User: How can a small binder grip a site where greasy strands lie beside charges of both signs and loops with exposed backbone? The target is a Cupin 2 conserved barrel domain-containing protein.

Target sequence: MAMRHASPEEVFDLAPLGPKLKDARTTAVVKSEAFEVVRLIVHAGTDIKAHQVDGPITLHCLEGRALLGLPETSLELSAGQWVYLEGGVPHSLRGIEDTSLLLTILFFSGKFRTSQ

Starting 72-residue minibinder: NPPLITGFPLYLRIMIMIQQSENGKYSREELEEMLEELLEDYERYRDRVSPEAVARQERAIEEARERIRAAQ

Predicted structure:
């Protein structure tokens, strides 16, 4: 069965999974050439190893609590909190408790040149 | 000119899902679907992304193949 994605203009329910969180898995919400949105599941005590992409990302914690690992610091994200990262910044995640986050990934064409 | 997009659209999500594919999380059929997505993106976008993004995608494809073999 193909995973269902949100359509343009569709109201998509991202309410906390509650009791279903423990059995949940990471799924795509929408994908396009411009961006992708992912419901990201990080169970307590598990890790997502450091990754990076060239475009910016945002993370919005929907429920639970996770530790976001960055090159010089770590940041805690709990329900309702949001952060964005510039492209090229390595990042990792660790579930402090069972956690669901909304991850948005942006695909920009090219990079601006700042010299000259 | 710079590349048209900053990376393969499915790279980060699929790499995360592959990492999370430790026994029982995703079926072999689901892993094969992830591999198919990586391959389609590779062909569609490899001329529109940086060489570094191409290398990352090629490694992701290899990782998916390894996970499929391990899912026997």

Expert: It has to cover the nonpolar surface while finding partners for the polar groups around it. Here the binder's first helix lies against the strands, and its loops and other helices reach the rim. All structures and binding changes discussed here are computed predictions, not measurements. Each trial mutates the incumbent, the best binder so far.

User: Does Pro2 to Asp with Glu30 to Gln improve recognition of the target?

Expert: No, predicted recognition worsens sharply. Pro2 has no stable partner, while Glu30 forms a salt bridge with target Arg25 that neutral glutamine cannot keep. That loss may matter, but the variant cannot be placed reliably, and neither mutation is isolated.

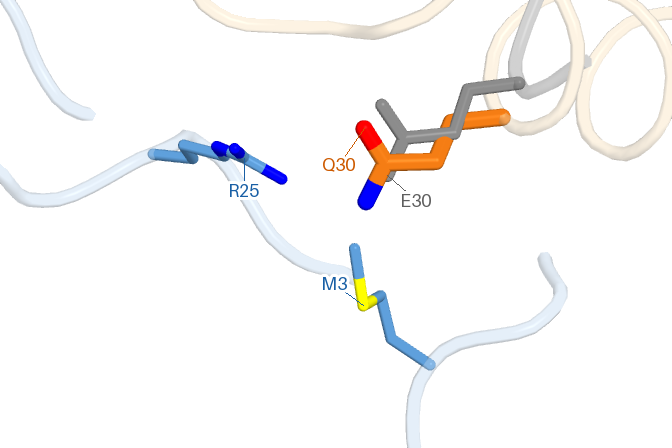
Glu30 to Gln near target Met3 and Arg25, with the old side chain gray, the new one orange and target residues blue. Each close-up shows one of several predicted models, with close polar atoms joined by dashes; a bond that most other predictions lack is treated as absent in the text.

User: Does the variant with Gln19 to Leu and Tyr26 to Phe bind less well than the incumbent?

Expert: Yes, it is predicted to bind less well. Gln19 hydrogen-bonds to the target backbone at Asp47 and Lys49, and Tyr26 does so at Thr26. Both replacements remove polar groups, a plausible cost, though the new pose is uncertain.

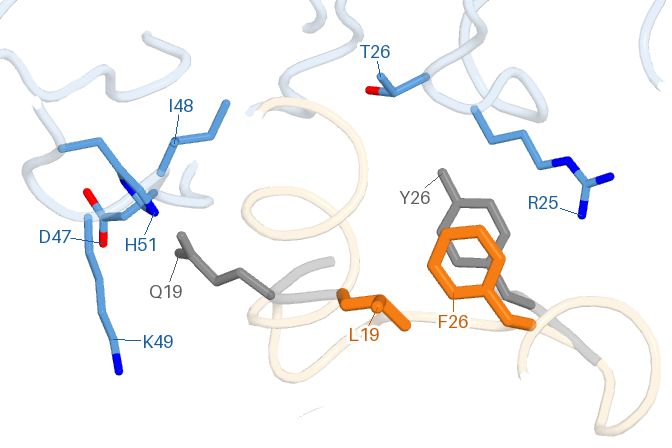
Gln19 to Leu and Tyr26 to Phe, overlaid on the earlier pose near target Arg25, Thr26, Asp47 and Lys49.

User: After Leu4 to Gln, does binding go down?

Expert: No, predicted binding stays about level. A backbone hydrogen bond to target Ser109 gives way to one with Gly110, and binder Gln19 loses its bond to target Asp47. Position 4 works through its backbone, which may explain the tolerance. The mutation is not kept.

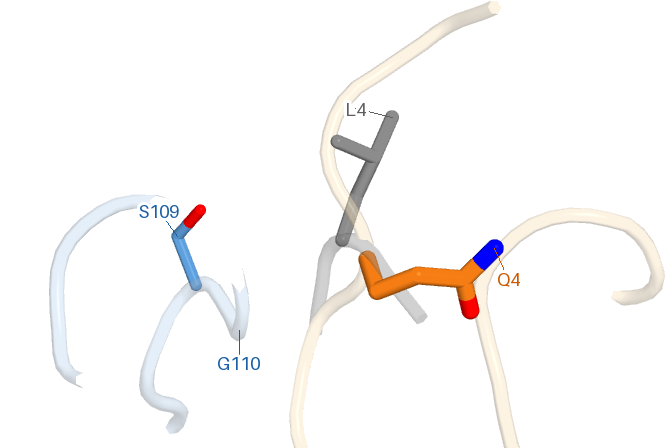
Leu4 to Gln beside target Ser109 and Gly110.

User: Does Pro9 to Ile improve recognition?

Expert: No, modelled recognition is far worse. Pro9 rests against target Phe107, and the variant has no dependable pose. Isoleucine is also nonpolar, so proline's shape or its restraint on the loop may be what counts.

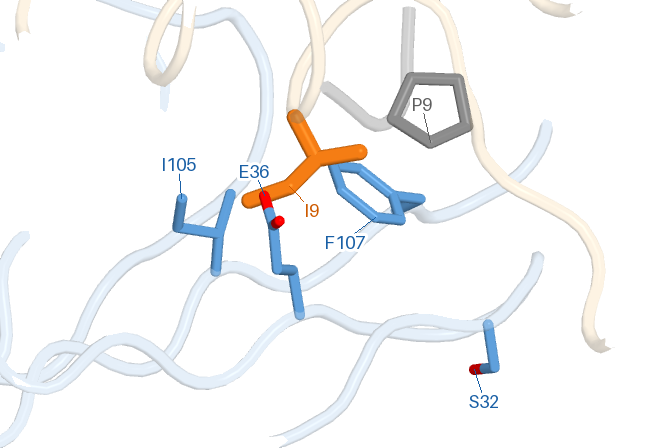
Pro9 to Ile, overlaid on the earlier pose near target Ile105 and Phe107.

User: Does the variant with Thr6 to Ser and Pro9 to Arg bind less well?

Expert: Yes, far less well in the prediction. Thr6 touches target Asp54 and Gly55 and hydrogen-bonds to the backbone of Phe108. Serine retains a hydroxyl, whereas arginine replaces proline's ring with a long, charged chain. The new contacts are unclear, but the previous trial makes losing Pro9 a suspect.

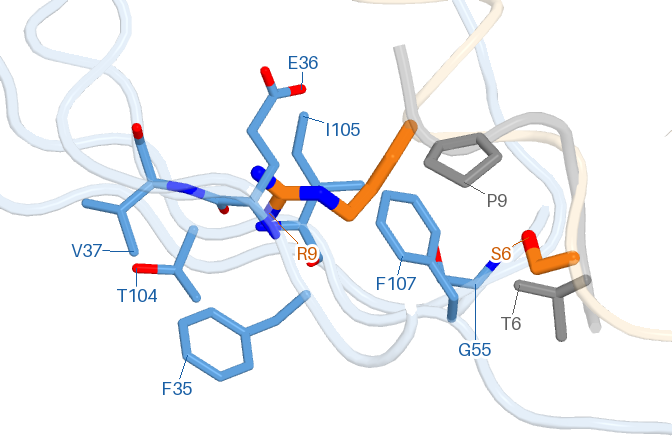
Thr6 to Ser and Pro9 to Arg, overlaid on the earlier pose near target Glu36, Gly55 and Phe107.

User: After Pro9 to Val and Glu37 to Gln, does binding drop?

Expert: Yes, computed binding drops steeply, with no trustworthy pose. The binder gives up both the ring against target Phe107 and the charge paired with target Lys31. Either loss could contribute.

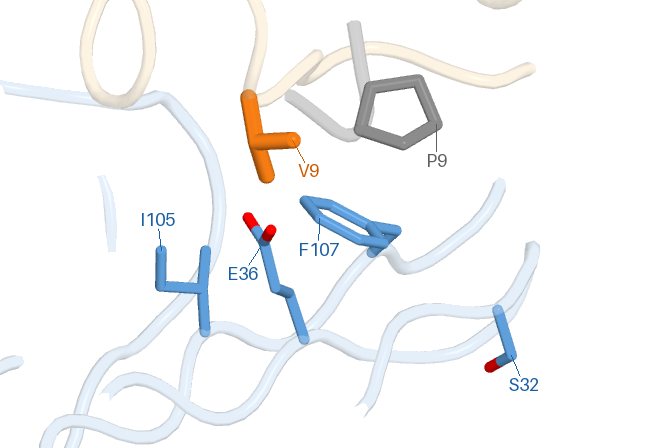
Pro9 to Val, overlaid on the earlier pose near target Ser32 and Phe107.

User: Does Thr6 to Asn with Tyr45 to Asn give better recognition?

Expert: No, predicted recognition is much poorer. Tyr45 lies against target Glu33 and hydrogen-bonds to it. Asparagine may be too short there, or fit badly in Thr6's place by target Phe108, but the structure is too uncertain to tell.

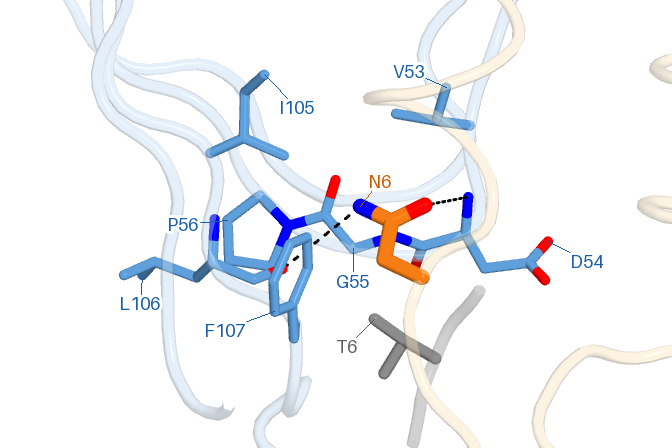
Thr6 to Asn near target Asp54, Gly55 and Phe107.

User: Does the variant with Thr6 to Gln and Glu30 to Trp bind less well?

Expert: Yes, weaker binding is expected. Glutamine lengthens a side chain lying close to the target backbone, and tryptophan cannot form the salt bridge to target Arg25. Without a reliable pose, both remain possible causes.

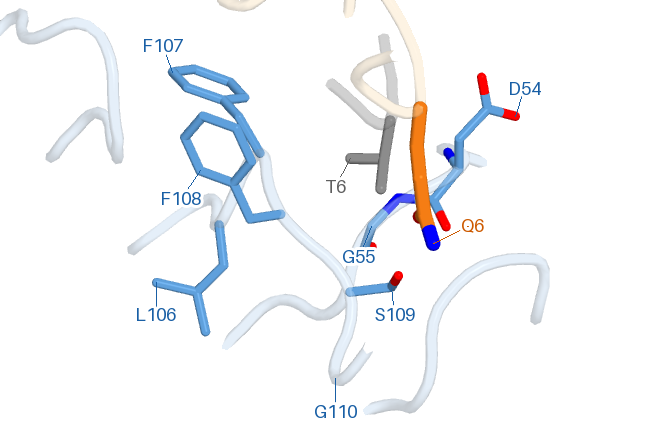
Thr6 to Gln near target Asp54, Gly55 and Phe108.

User: After Gln19 to Ser, does binding go down?

Expert: Yes, predicted binding goes down. Besides its hydrogen bonds, Gln19 leans on target Ile48 and Lys49. The new arrangement is unresolved, but serine is polar too, suggesting that reach matters here.

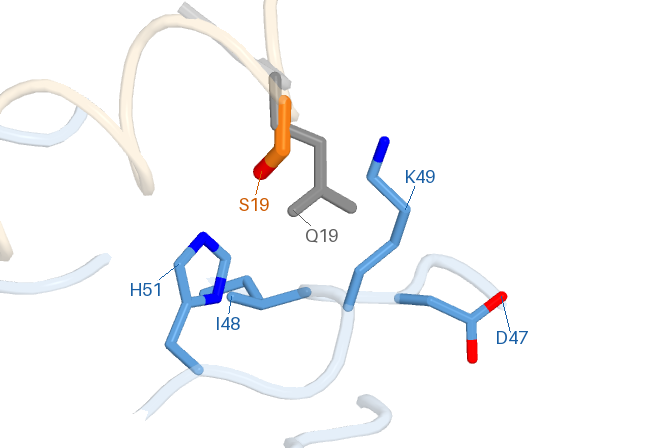
Gln19 to Ser near target Asp47, Ile48 and Lys49.

User: Does Leu4 to His with Ile5 to Tyr improve recognition?

Expert: No, computed recognition worsens. Leu4 bonds through its backbone to target Ser109, and Ile5 only grazes that loop. These light contacts do not explain the loss, and the variant's placement is doubtful.

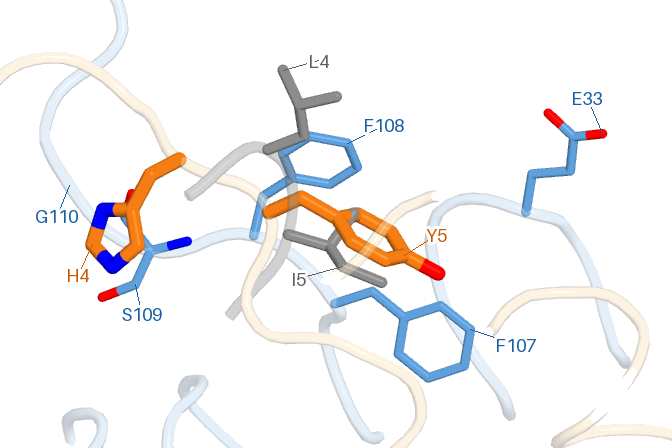
Leu4 to His and Ile5 to Tyr near target Glu33, Phe107 and Ser109.

User: Does the variant with Tyr26 to Arg and Tyr45 to Lys bind less well?

Expert: Yes, it is modelled to bind far less well. The tyrosines supply packing and hydrogen bonds, one at target Arg25 and Thr26, the other at Glu33. No clear pose shows which replacement hurts. The starting design remains the incumbent.

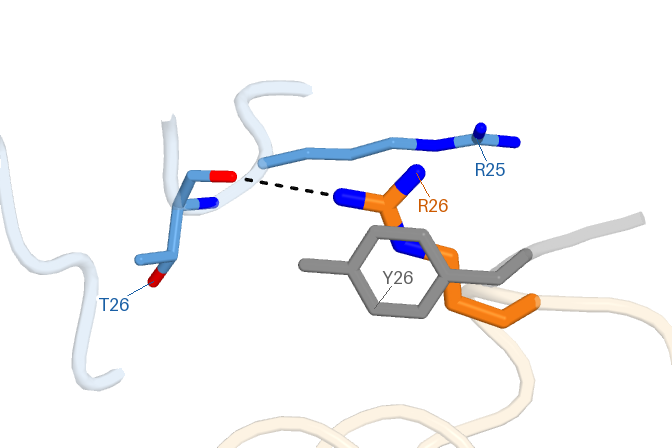
Tyr26 to Arg beside target Arg25 and Thr26.

User: After Thr6 to Ser and Arg13 to Glu, does binding fall?

Expert: No, predicted binding rises instead, and both mutations carry forward. Ser6 keeps the hydrogen bonds to target Phe108. Glu13 bonds to target His5 and removes a positive charge near Lys31, but turns the salt bridge with target Glu36 into a like-charge encounter. The backbone of binder Leu10 gains a bond to Glu36, and Met17 gains packing, while Pro9 leaves target Phe107. Neither mutation can take sole credit.

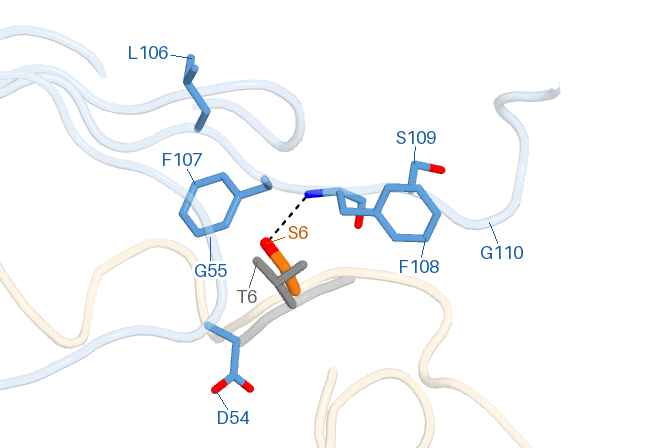
Thr6 to Ser near target Asp54, Phe107 and Phe108.

User: Does Leu10 to Gly improve recognition?

Expert: Yes, predicted recognition improves, and Gly10 joins the incumbent. Leucine's contact with target Lys31 disappears, the backbone bond to target Glu36 stays, and Pro9 now meets target Ser32. Some contacts elsewhere are lost, but removing the side chain may let this loop settle more comfortably.

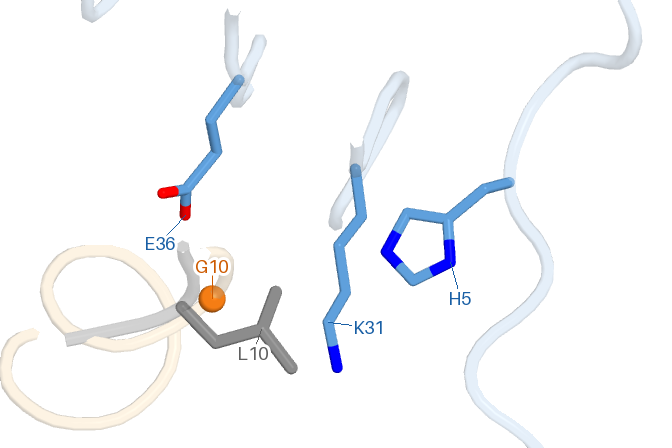
Leu10 to Gly near target His5, Lys31 and Glu36.

User: Does the Met17 to Ala variant bind less well than this incumbent?

Expert: Yes, it is computed to bind less well. Methionine spans target Met3, Thr26 and Thr27, whereas alanine makes no lasting contact. The binder shifts, and Glu13 loses its bond to target His5, suggesting that the long side chain helps seat the helix.

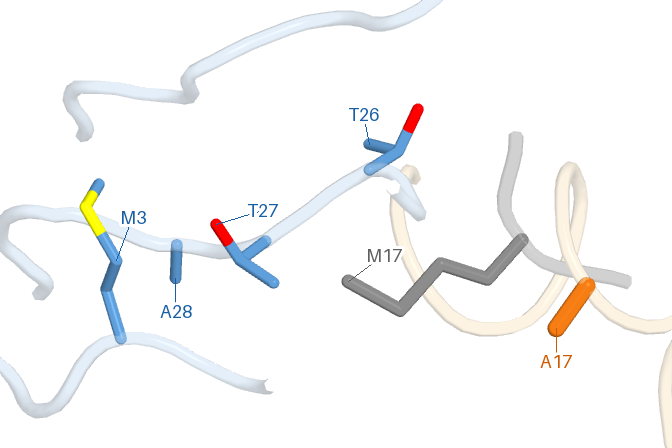
Met17 to Ala near target Met3, Thr26 and Thr27.

User: After Tyr26 to Arg and Glu33 to Arg in the binder, does binding go down?

Expert: No, modelled binding stays roughly level, and neither is kept. Arg26 trades packing against target Arg25 for a like-charge approach. Arg33 still touches target Met1 but loses the hydrogen bond to its backbone. The contacts do not explain why this costs so little.

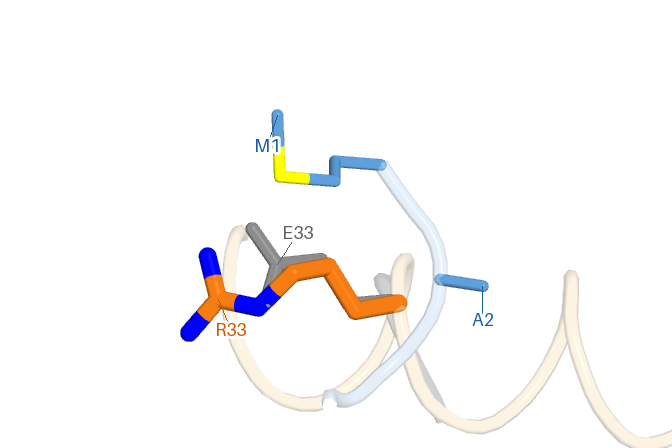
Binder Glu33 to Arg beside target Met1 and Ala2.

User: Does Gly10 to Thr with Asp41 to Glu improve recognition?

Expert: No, predicted recognition worsens greatly. Thr10 touches target Lys31 but loses the backbone bond to Glu36. Glu41, despite keeping its charge, loses Asp41's salt bridge to that lysine. Both sites may demand precise geometry, though their effects cannot be separated.

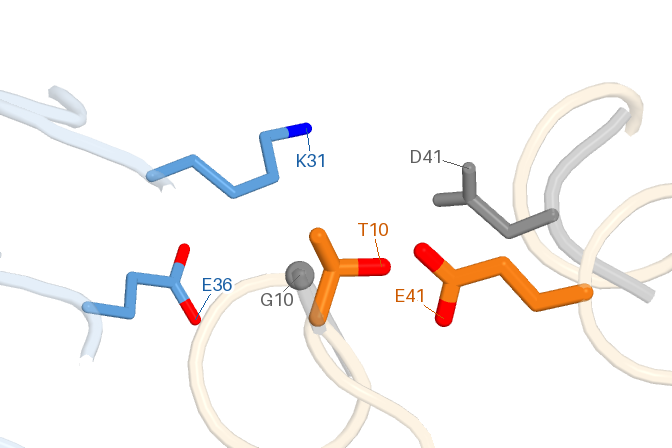
Gly10 to Thr and Asp41 to Glu near target Lys31 and Glu36.

User: Does the variant with Glu13 to Arg and Tyr26 to Trp bind less well?

Expert: No, it is predicted to bind far better and becomes the incumbent. Arg13 gives up the bond to target His5 and sits near Lys31 again, but restores the salt bridge with target Glu36. Trp26 lies against target Arg25 as tyrosine does, and its larger ring may suit that cation better. Either or both could drive the gain.

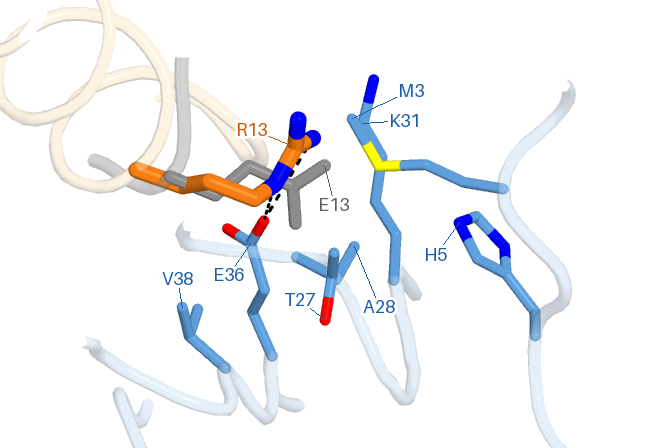
Glu13 to Arg near target His5, Lys31, Glu36 and Val38.

User: After Ile5 to Asn and Gln20 to Leu, does binding decline?

Expert: Yes, computed binding declines sharply. Asn5 gains a hydrogen bond to the backbone of target Phe108. Leu20 touches target Ile48 but forfeits glutamine's bonds to Thr26 and the Ile41 backbone, and binder Ile16 leaves target Leu40. Those losses plausibly outweigh the gains, though neither mutation is tested alone.

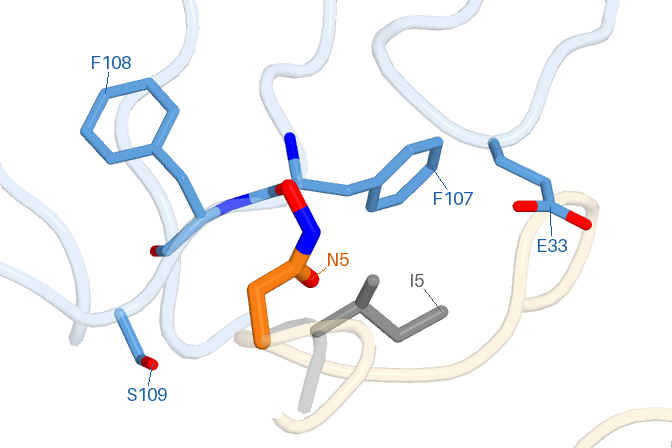
Ile5 to Asn near target Phe107, Phe108 and Ser109.

User: Which design is best overall?

Expert: It is the one carrying Thr6 to Ser, Leu10 to Gly and Tyr26 to Trp, with Arg13 restored. It is predicted to bind far better than the start, with a confidently modelled interface.

Final sequence: NPPLISGFPGYLRIMIMIQQSENGKWSREELEEMLEELLEDYERYRDRVSPEAVARQERAIEEARERIRAAQ

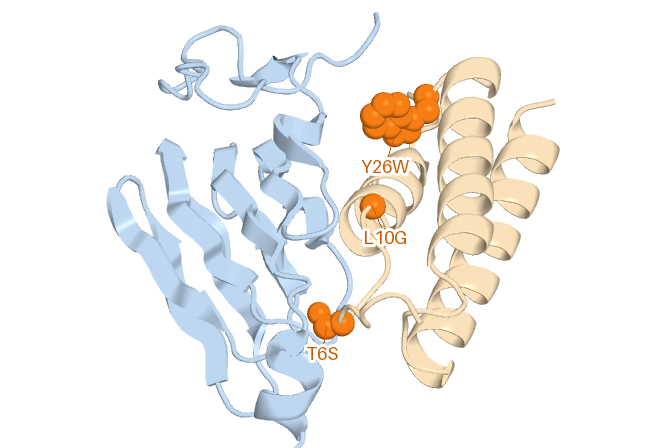
The final complex, with the target pale blue, the binder pale orange and side chains that differ from the start as orange spheres.

User: What does this target want from a binder?

Expert: The predictions favor a nonpolar helix face edged with long polar side chains. Binder Tyr11, Leu12 and Ile16, never mutated here, cover target Val53, Ile105, Leu40 and Ile48, while Met17 reaches Thr26. Binder Gln19 and Gln20 offer amides to the target backbone, and Arg13 pairs with target Glu36.

In the binder's leading loop, they favor proline at 9 and glycine at 10, each supported by a single mutation, and less certainly a small hydroxyl side chain at 6. At the rim, the favored design sets aromatic Trp26 and acidic Glu30 against target Arg25, Glu37 and Asp41 against target Lys31, Tyr45 and Arg48 against target Glu33, and Arg56 against target Asp54.

The predictions argue most directly against replacing Pro9 or shortening Met17 or Gln19. Paired mutations also caution against enlarging position 6, removing the rim's acids, and exchanging the hydrogen-bonding glutamines for leucine.